The target is the thiosulfate sulfurtransferase GlpE from Flavobacteriales.

Target sequence: MLKLFFYTLLVFLQSPFIQDVNKEEVENLLDKKILILDLRTEKEFMSGNIQGSFNLDFQKSEFIDNLENLDKNNEYMIYCMSGNRSRKASLIMKSLGFKVIYHYKNGYKDWIKD

Starting minibinder sequence: DIIERVIEEIYRRLRARSDPTDEEGELLRIIKELAKEFFQEVMRGADDDDDDPDPDDDEDLELIVYLIELARLLRADPAARRAFLRYLRRRR

This is the structural model for those sequences.
């Protein structure tokens, strides 16, 4: 009973905003007060990234701690190379109480295509 | 039931700690530790294969999400924290 209550309550508290965005939508978002998180490794980030982005490496054990230090009321866009890391991160960020998450699901691979 | 196994592990770790003056703080630390341990599985088990997401990673991801949301609830609501502790104690 109580176990089921806590489980049911947590499910109903999931009211977050995650919106998938394509490259054109990302370009439009760059004009706004959006914080851009590059979830790739530092080496990937240093070899090229979306202008104005901050590196927050998904593959670091400190990743969740690093997310907890961010202001959850800001609007974020997140990406990785191809979307797998950023999909997982978006769900973790949602659980942490991030209000607005734009997920560039096609990632940096799509960003650098001609 | 995967949630039941996680709740049992929380209880096991809480019982193993010897600081009775901060049981609520220990509870929150254990939940965070477990979430990080499951996250390490997601990090290591996920080859960076974006074309074929691993369903086993999704199960671990569900556990991480559950634990984080539970910690958020328990951190924000002392009454929920005490109710959860009573729930754990009634488990054998």
């Amino acid at each position: 009973m109580l176990k089921l209550f806590f489980y049911t309550l947590l499910v109903f508290l999931q009211s977050p905003f995650i919106q998938d965005v394509n490259k054109e939508e990302v370009e439009n978002l760059l004009d706004k007060k959006i914080l851009i998180l590059d979830l790739r490794t530092e080496k990937e980030f240093m070899s090229g990234n979306i202008q104005g982005s901050f590196n927050l490496d998904f593959q670091k054990s400190e990743f969740i701690d690093n997310l907890e230090n961010l202001d959850k009321n800001n609007e974020y866009m997140i990406y990785c190379m191809s979307g797998n890391r950023s999909r997982k991160a978006s769900l973790i960020m949602k659980s942490l109480g991030f209000k607005v998450i734009y997920h560039y699901k096609n990632g940096y691979k799509d960003w650098i295509k001609d | 039931d995967i949630i039941e196994r996680v709740i049992e592990e929380i209880y096991r770790r809480l019982r193993a700690r010897s600081d009775p003056t901060d049981e609520e703080g220990e509870l929150l630390r254990i939940i965070k530790e477990l979430a990080k341990e499951f996250f390490q599985e997601v990090m290591r088990g996920a080859d960076d294969d974006d074309d074929d997401p691993d369903p086993d990673d999704d199960e671990d991801l569900e556990l991480i999400v559950y634990l984080i949301e539970l910690a958020r609830l328990l951190r924000a609501d002392p009454a929920a924290r005490r109710a959860f502790l009573r729930y754990l104690r009634r488990r054998r």

All structures and binding effects described here are computed rather than measured, and they may be mistaken.

## Variant 1: K36, R72 and F84

The starting binder receives K36→H, R72→N and F84→M, and the calculation strongly disfavors the result. H36 replaces a salt bridge to target D65 with a hydrogen bond. N72 still bonds to the backbone of target S95 but no longer lies against L96, and M84 gives up the aromatic contact with target F6. Three sites lose something at once, so the cost cannot be assigned to one.

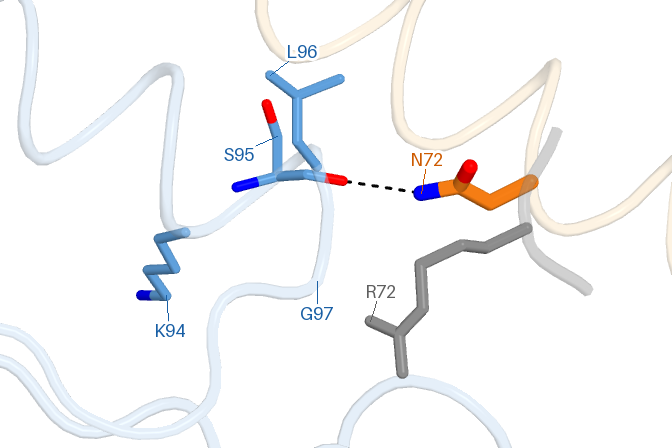
R72→N beside target S95 and L96, with the old side chain gray, the new one orange and target residues blue. Throughout, dashed lines are the polar contacts of just the one model drawn; the description keeps to bonds found in a majority of the models.

## Variant 2: F39, Y66 and I68

With F39→Y, Y66→F and I68→L, the binder ranks lower than the starting design, still the current lead. Y39 stays among target F58, F63, I64 and I92 and adds a hydrogen bond to the F58 backbone. F66 moves from target Y7 and L10 to F6, while L68 keeps the same partners. Losses elsewhere, including the salt bridge from binder K32 to target D65, may outweigh the new bond.

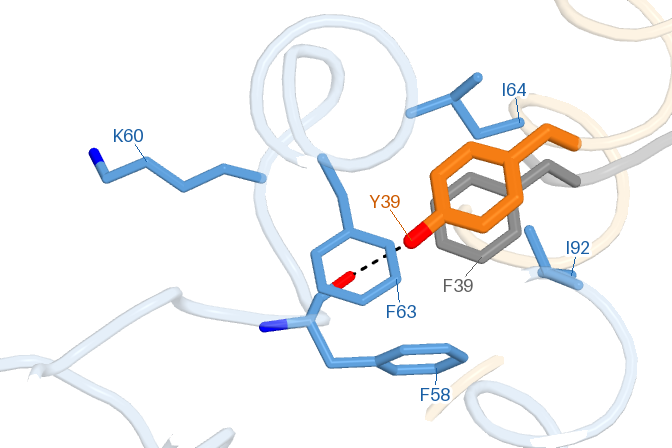
F39→Y among target F58, F63, I64 and I92.

## Variant 3: L61 and R72

The pair L61→F and R72→Y is computed to be highly unfavorable. F61 trades target L91 for F58. Y72 only grazes target S95 and L96, without arginine's backbone hydrogen bond. The binder shifts and its K32 parts from target D65, suggesting that one or both rigid rings fit poorly.

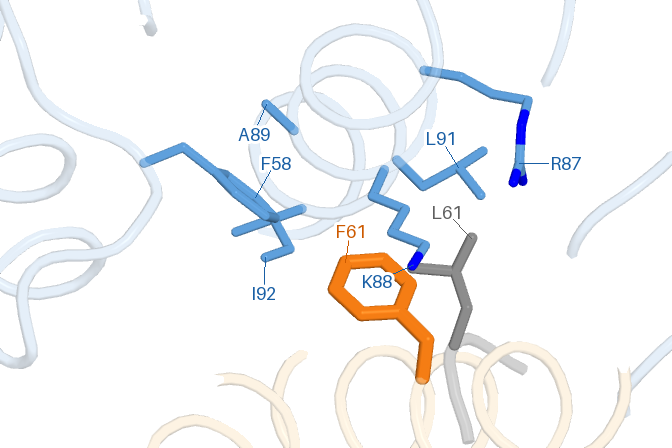
L61→F with target F58, K88, L91 and I92.

## Variant 4: F39 and D47

For F39→L with D47→F, the predicted effect is strongly negative. L39 keeps target F58, F63 and I64 but loses I92. Binder position 47, which only brushed target N84, now has no stable partner. Leucine may fill the hydrophobic patch less well than a flat ring, and an unpartnered phenylalanine in the loop could add its own cost.

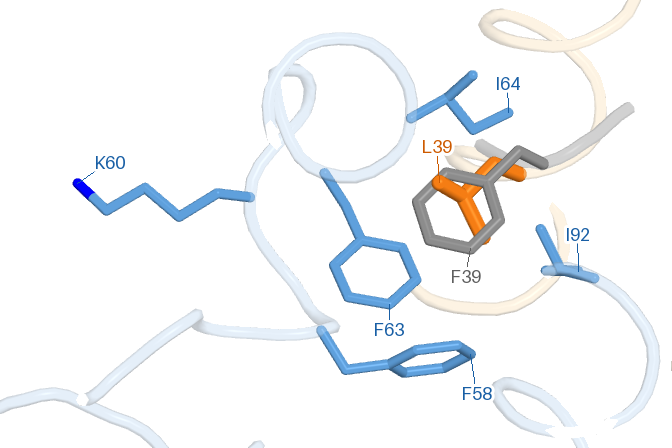
F39→L among target F58, F63, I64 and I92.

## Variant 5: E4, I7 and I64

The binder mutations E4→I, I7→L and I64→V leave the ranking about unchanged and are not kept. The first helix loses its salt bridge and a faint contact with target K3, while the smaller V64 still reaches target I92. That salt bridge appears to contribute little.

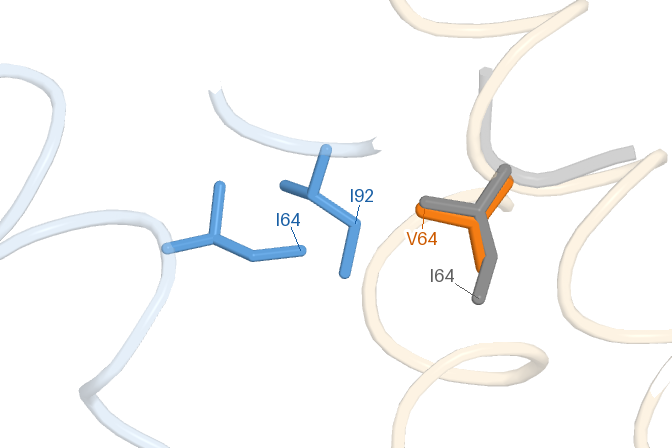
Binder I64→V beside target I64 and I92.

## Variant 6: F39 and V42

Combining F39→H with V42→M is favored by the calculation, and this variant becomes the current lead. H39 holds a flat ring against target F58, F63 and I64 and hydrogen bonds to the F58 backbone, although it loses I92. M42 meets target F58 and K88, as valine did. Nearby, binder Q40 gains target S61, and binder M43 moves from target K60 and S61 onto F58.

Y39 made the same backbone bond in a lower-ranking variant, so that bond is no guarantee of a gain. Histidine's smaller ring may supply it more comfortably, or the longer, flexible methionine may improve the fit. Neither mutation is tested alone.

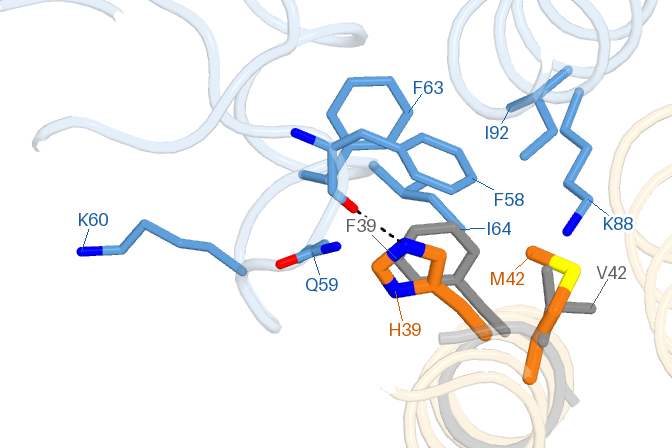
F39→H and V42→M with target F58, F63, I64 and K88.

## Variant 7: K36 and V65

Adding K36→S and V65→Y to the new lead is predicted to be severely damaging. Short, neutral S36 cannot keep the salt bridge to target D65. Y65 only skims target L91 and S95, where valine sat closely, perhaps because the ring is too bulky. The binder also moves, breaking the bridge from its K32 to target E68.

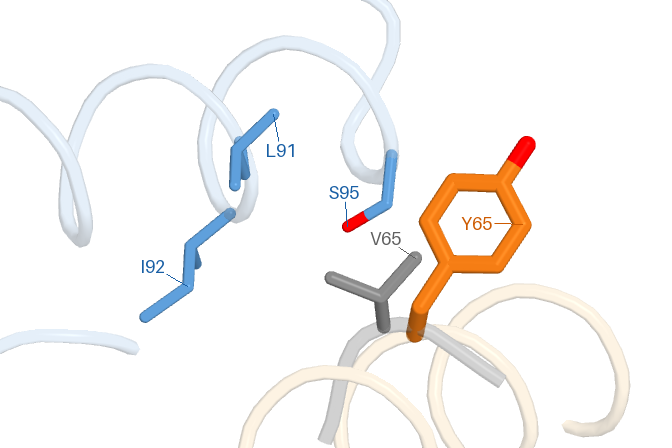
V65→Y beside target L91, I92 and S95.

## Variant 8: M43 and D58

A variant carrying M43→N and D58→G ranks far below the current lead. The shorter, polar N43 hardly reaches target F58 and Q59, and G58 has no side chain to pair with target R87. Glycine may also loosen the binder's third helix. The pose changes, and salt bridges to target E68 and K88 disappear too.

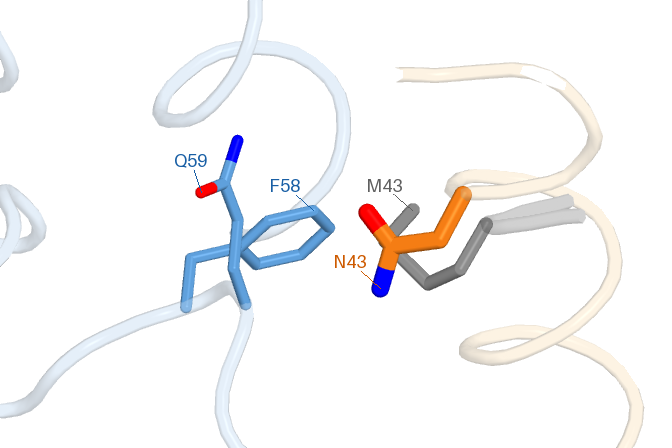
M43→N near target F58 and Q59, with the old binder overlaid on the new pose.

## Variant 9: D57 and V65

D57→N and V65→I are predicted to be tolerated, with no clear gain, so the lead stays. N57 gives up the salt bridge to target K88. In a shifted pose, I65 keeps target L91 and exchanges S95 for F12. A branched aliphatic residue seems to suit position 65, and the K88 bridge is either dispensable or compensated.

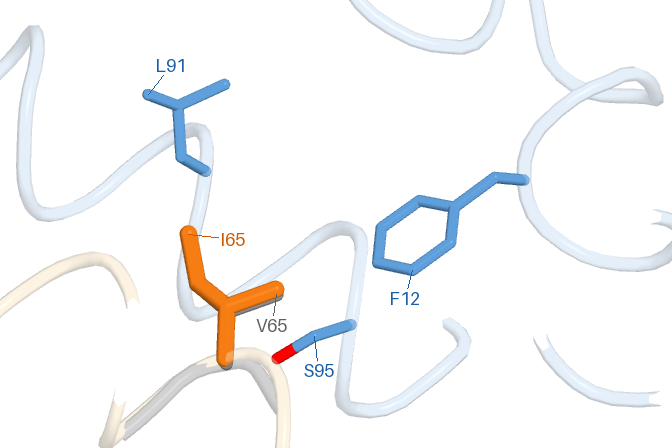
V65→I with target F12, L91 and S95, the old binder superimposed on the new pose.

## Variant 10: K32, E69 and R72

Together, K32→G, E69→F and R72→L are heavily disfavored. G32 removes the salt bridges to target D65 and E68. L72 loses the hydrogen bond to target S95 and the contact with L96. F69 picks up target L9 as the binder repositions, but this added hydrophobic contact apparently cannot make up for the losses.

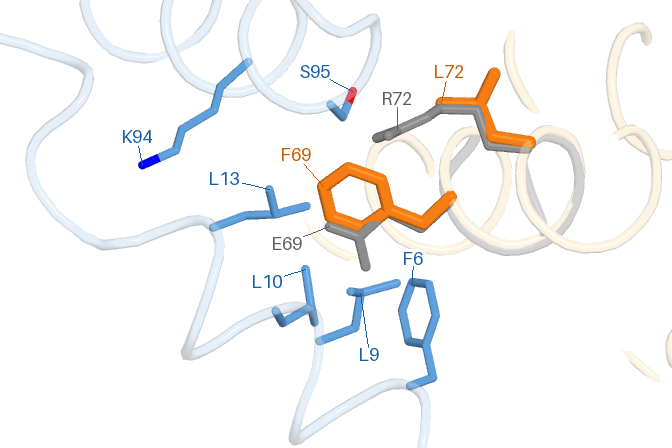
E69→F and R72→L near target L9, L10, L13 and S95, with the old binder overlaid on the new pose.

## Variant 11: Q40 and D49

The predicted effect of Q40→L with D49→N is neutral, and neither is carried forward. L40 lets go of target S61, while position 49 has no lasting contact on either side of this comparison. The S61 contact therefore looks peripheral.

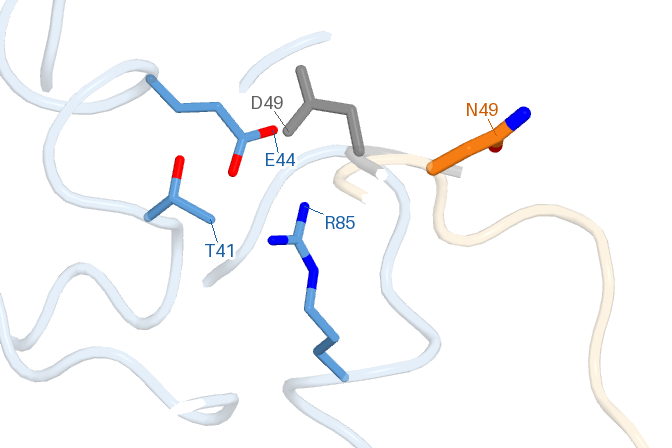
D49→N with target T41, E44 and R85.

## Variant 12: P53, I68 and E69

The set P53→N, I68→L and E69→S is computed to be favorable and joins H39 and M42 in the current lead. N53 lightly touches target N84 and R87, where proline had no stable contact. L68 keeps target L96 and swaps S95 for target I64. S69 leaves target S95 to rest against L10 and hydrogen bond to Q14. Binder K32, K36 and R72 also gain close contacts with target E68, I64 and G97, respectively.

The second and third helices may simply seat better. Since I68→L also appeared in the lower-ranking variant 2, the credit goes to the combination.

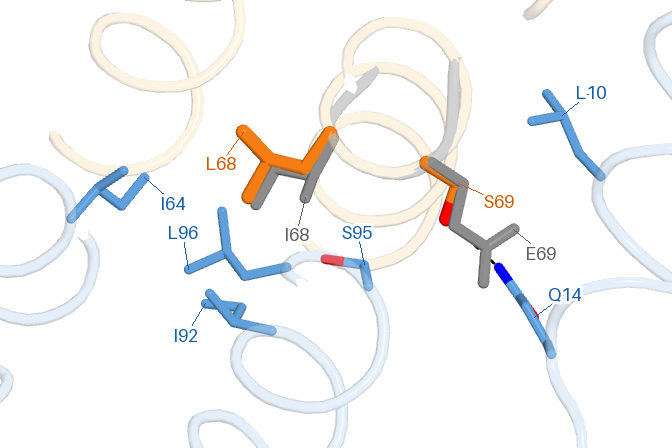
I68→L and E69→S with target L10, Q14, I64 and L96, the old binder superimposed on the new pose.

## Variant 13: D50 and L73

With D50→P and L73→G, the design ranks level with the new lead, which is retained. G73 abandons target L9, L10 and L13 but forms a backbone hydrogen bond to Y7, and binder R72 loses its bond to target S95. In the binder's loop, P50 leans on target R85 and D51 forms a salt bridge with it. These gains may offset the losses, or the lost contacts may matter little.

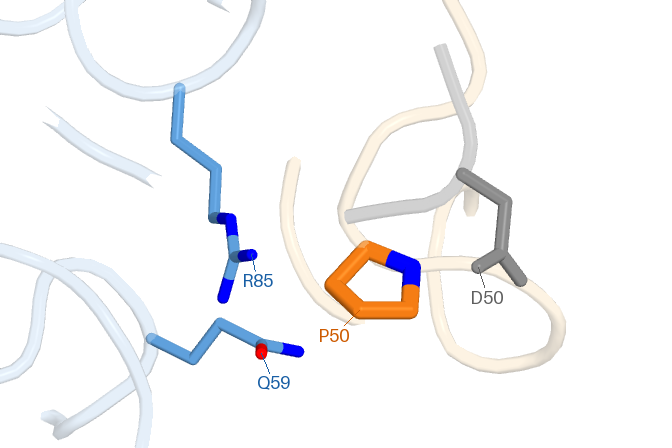
D50→P near target Q59 and R85, with the old binder overlaid on the new pose.

## Variant 14: D52, E59 and Y66

D52→S, E59→R and Y66→F are computed to make little difference and are set aside. S52 loses a backbone hydrogen bond to target N84, and F66 moves from target L10 to F5. The charge reversal at 59 is probably tolerated because neither side chain steadily engages the target.

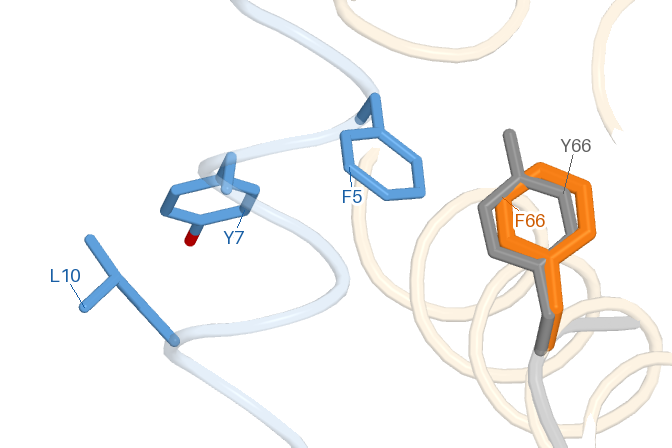
Y66→F with target F5, Y7 and L10.

## Variant 15: M43 and D50

Pairing M43→L with D50→P is predicted to be tolerated but does not displace the lead. L43 preserves the contacts with target F58 and Q59, and P50 merely brushes target S82. Set beside asparagine in variant 8, this suggests that position 43 suits a sizeable hydrophobic side chain, not necessarily methionine.

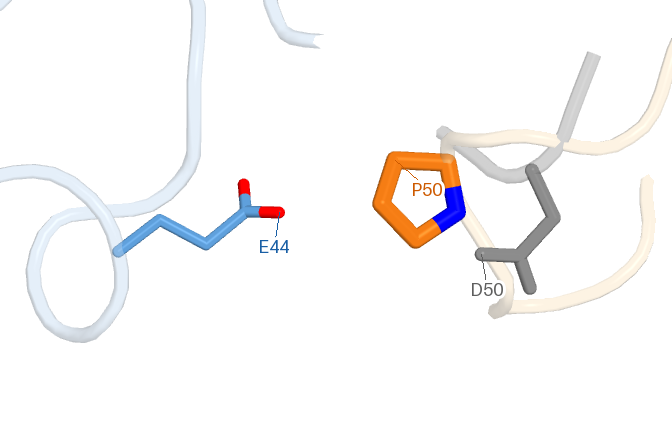
D50→P shown with target E44.

## Variant 16: I7, D50 and Y66

The ranking hardly moves with I7→V, D50→P and Y66→F, so the lead stands. Position 7 remains without a steady partner, and P50 makes only glancing contact with target S82, N84 and R85. F66 loses target L10 and finds no replacement, which suggests that position 66 carries little of the interface.

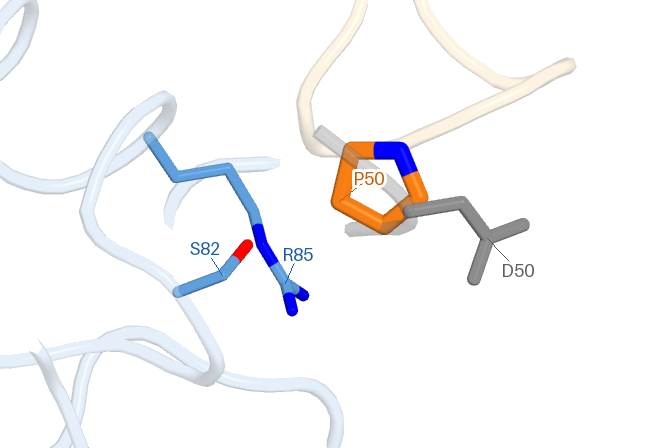
D50→P near target S82 and R85.

## Variant 17: K36, A46 and F84

For K36→Y, A46→L and F84→G, the predicted effect is negative. Y36 keeps contact with target I64 and D65 but offers hydrogen bonds to D65 and E68 in place of a salt bridge. Binder K32 loses its bridge to target D65 as well. L46 adds only faint contacts, and G84 nearly leaves target F6. Weaker charge pairing is a plausible cause, as is glycine in the fourth helix.

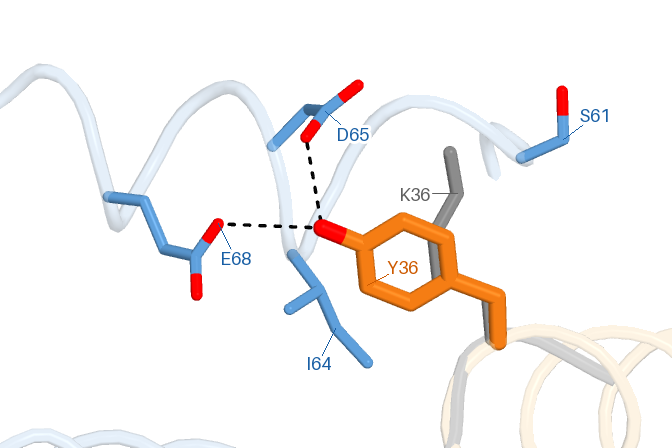
K36→Y with target S61, I64, D65 and E68.

## What the predictions favor

The best design is variant 12, which ranks higher than the start and has a confidently predicted interface. It carries F39→H, V42→M, P53→N, I68→L and E69→S.

Final sequence: DIIERVIEEIYRRLRARSDPTDEEGELLRIIKELAKEFHQEMMRGADDDDDDNDPDDDEDLELIVYLLSLARLLRADPAARRAFLRYLRRRR

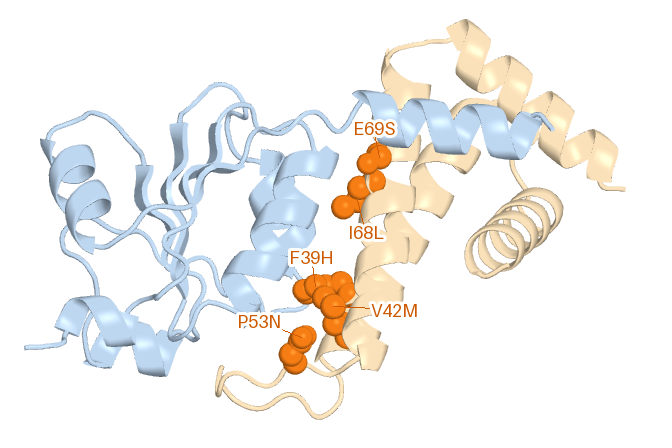
The final complex, with the target pale blue, the binder pale orange and side chains that differ from the start as orange spheres.

Every variant combines mutations, so the preferences of single positions are inferences. The predictions favor a closely fitted cover over target F58, F63, I64, L91, I92 and L96. On the binder, this means a compact ring at 39, where histidine can also bond to the target backbone, and aliphatic or methionine side chains around it: M42, methionine or leucine at 43, L61, valine or isoleucine at 64 and 65, and L68. Small, polar S69 accompanies them, facing target L10 and Q14.

Around that core, the predictions favor lysines at binder positions 32 and 36, opposite acidic target D65 and E68. Every variant that loses one of these salt bridges ranks lower. They also favor binder R72 lying along target S95 to G97, although its hydrogen bond can be lost without a net penalty, and possibly binder D58 opposite target R87. Binder positions 4, 7, 40, 59 and 66, and loop positions 49, 50 and 52, appear permissive.

The changes to avoid, by these calculations, are removing the charge at binder 32 or 36, replacing R72, putting large rings at 61 or 65, giving up the ring at 39, and making 43 short and polar.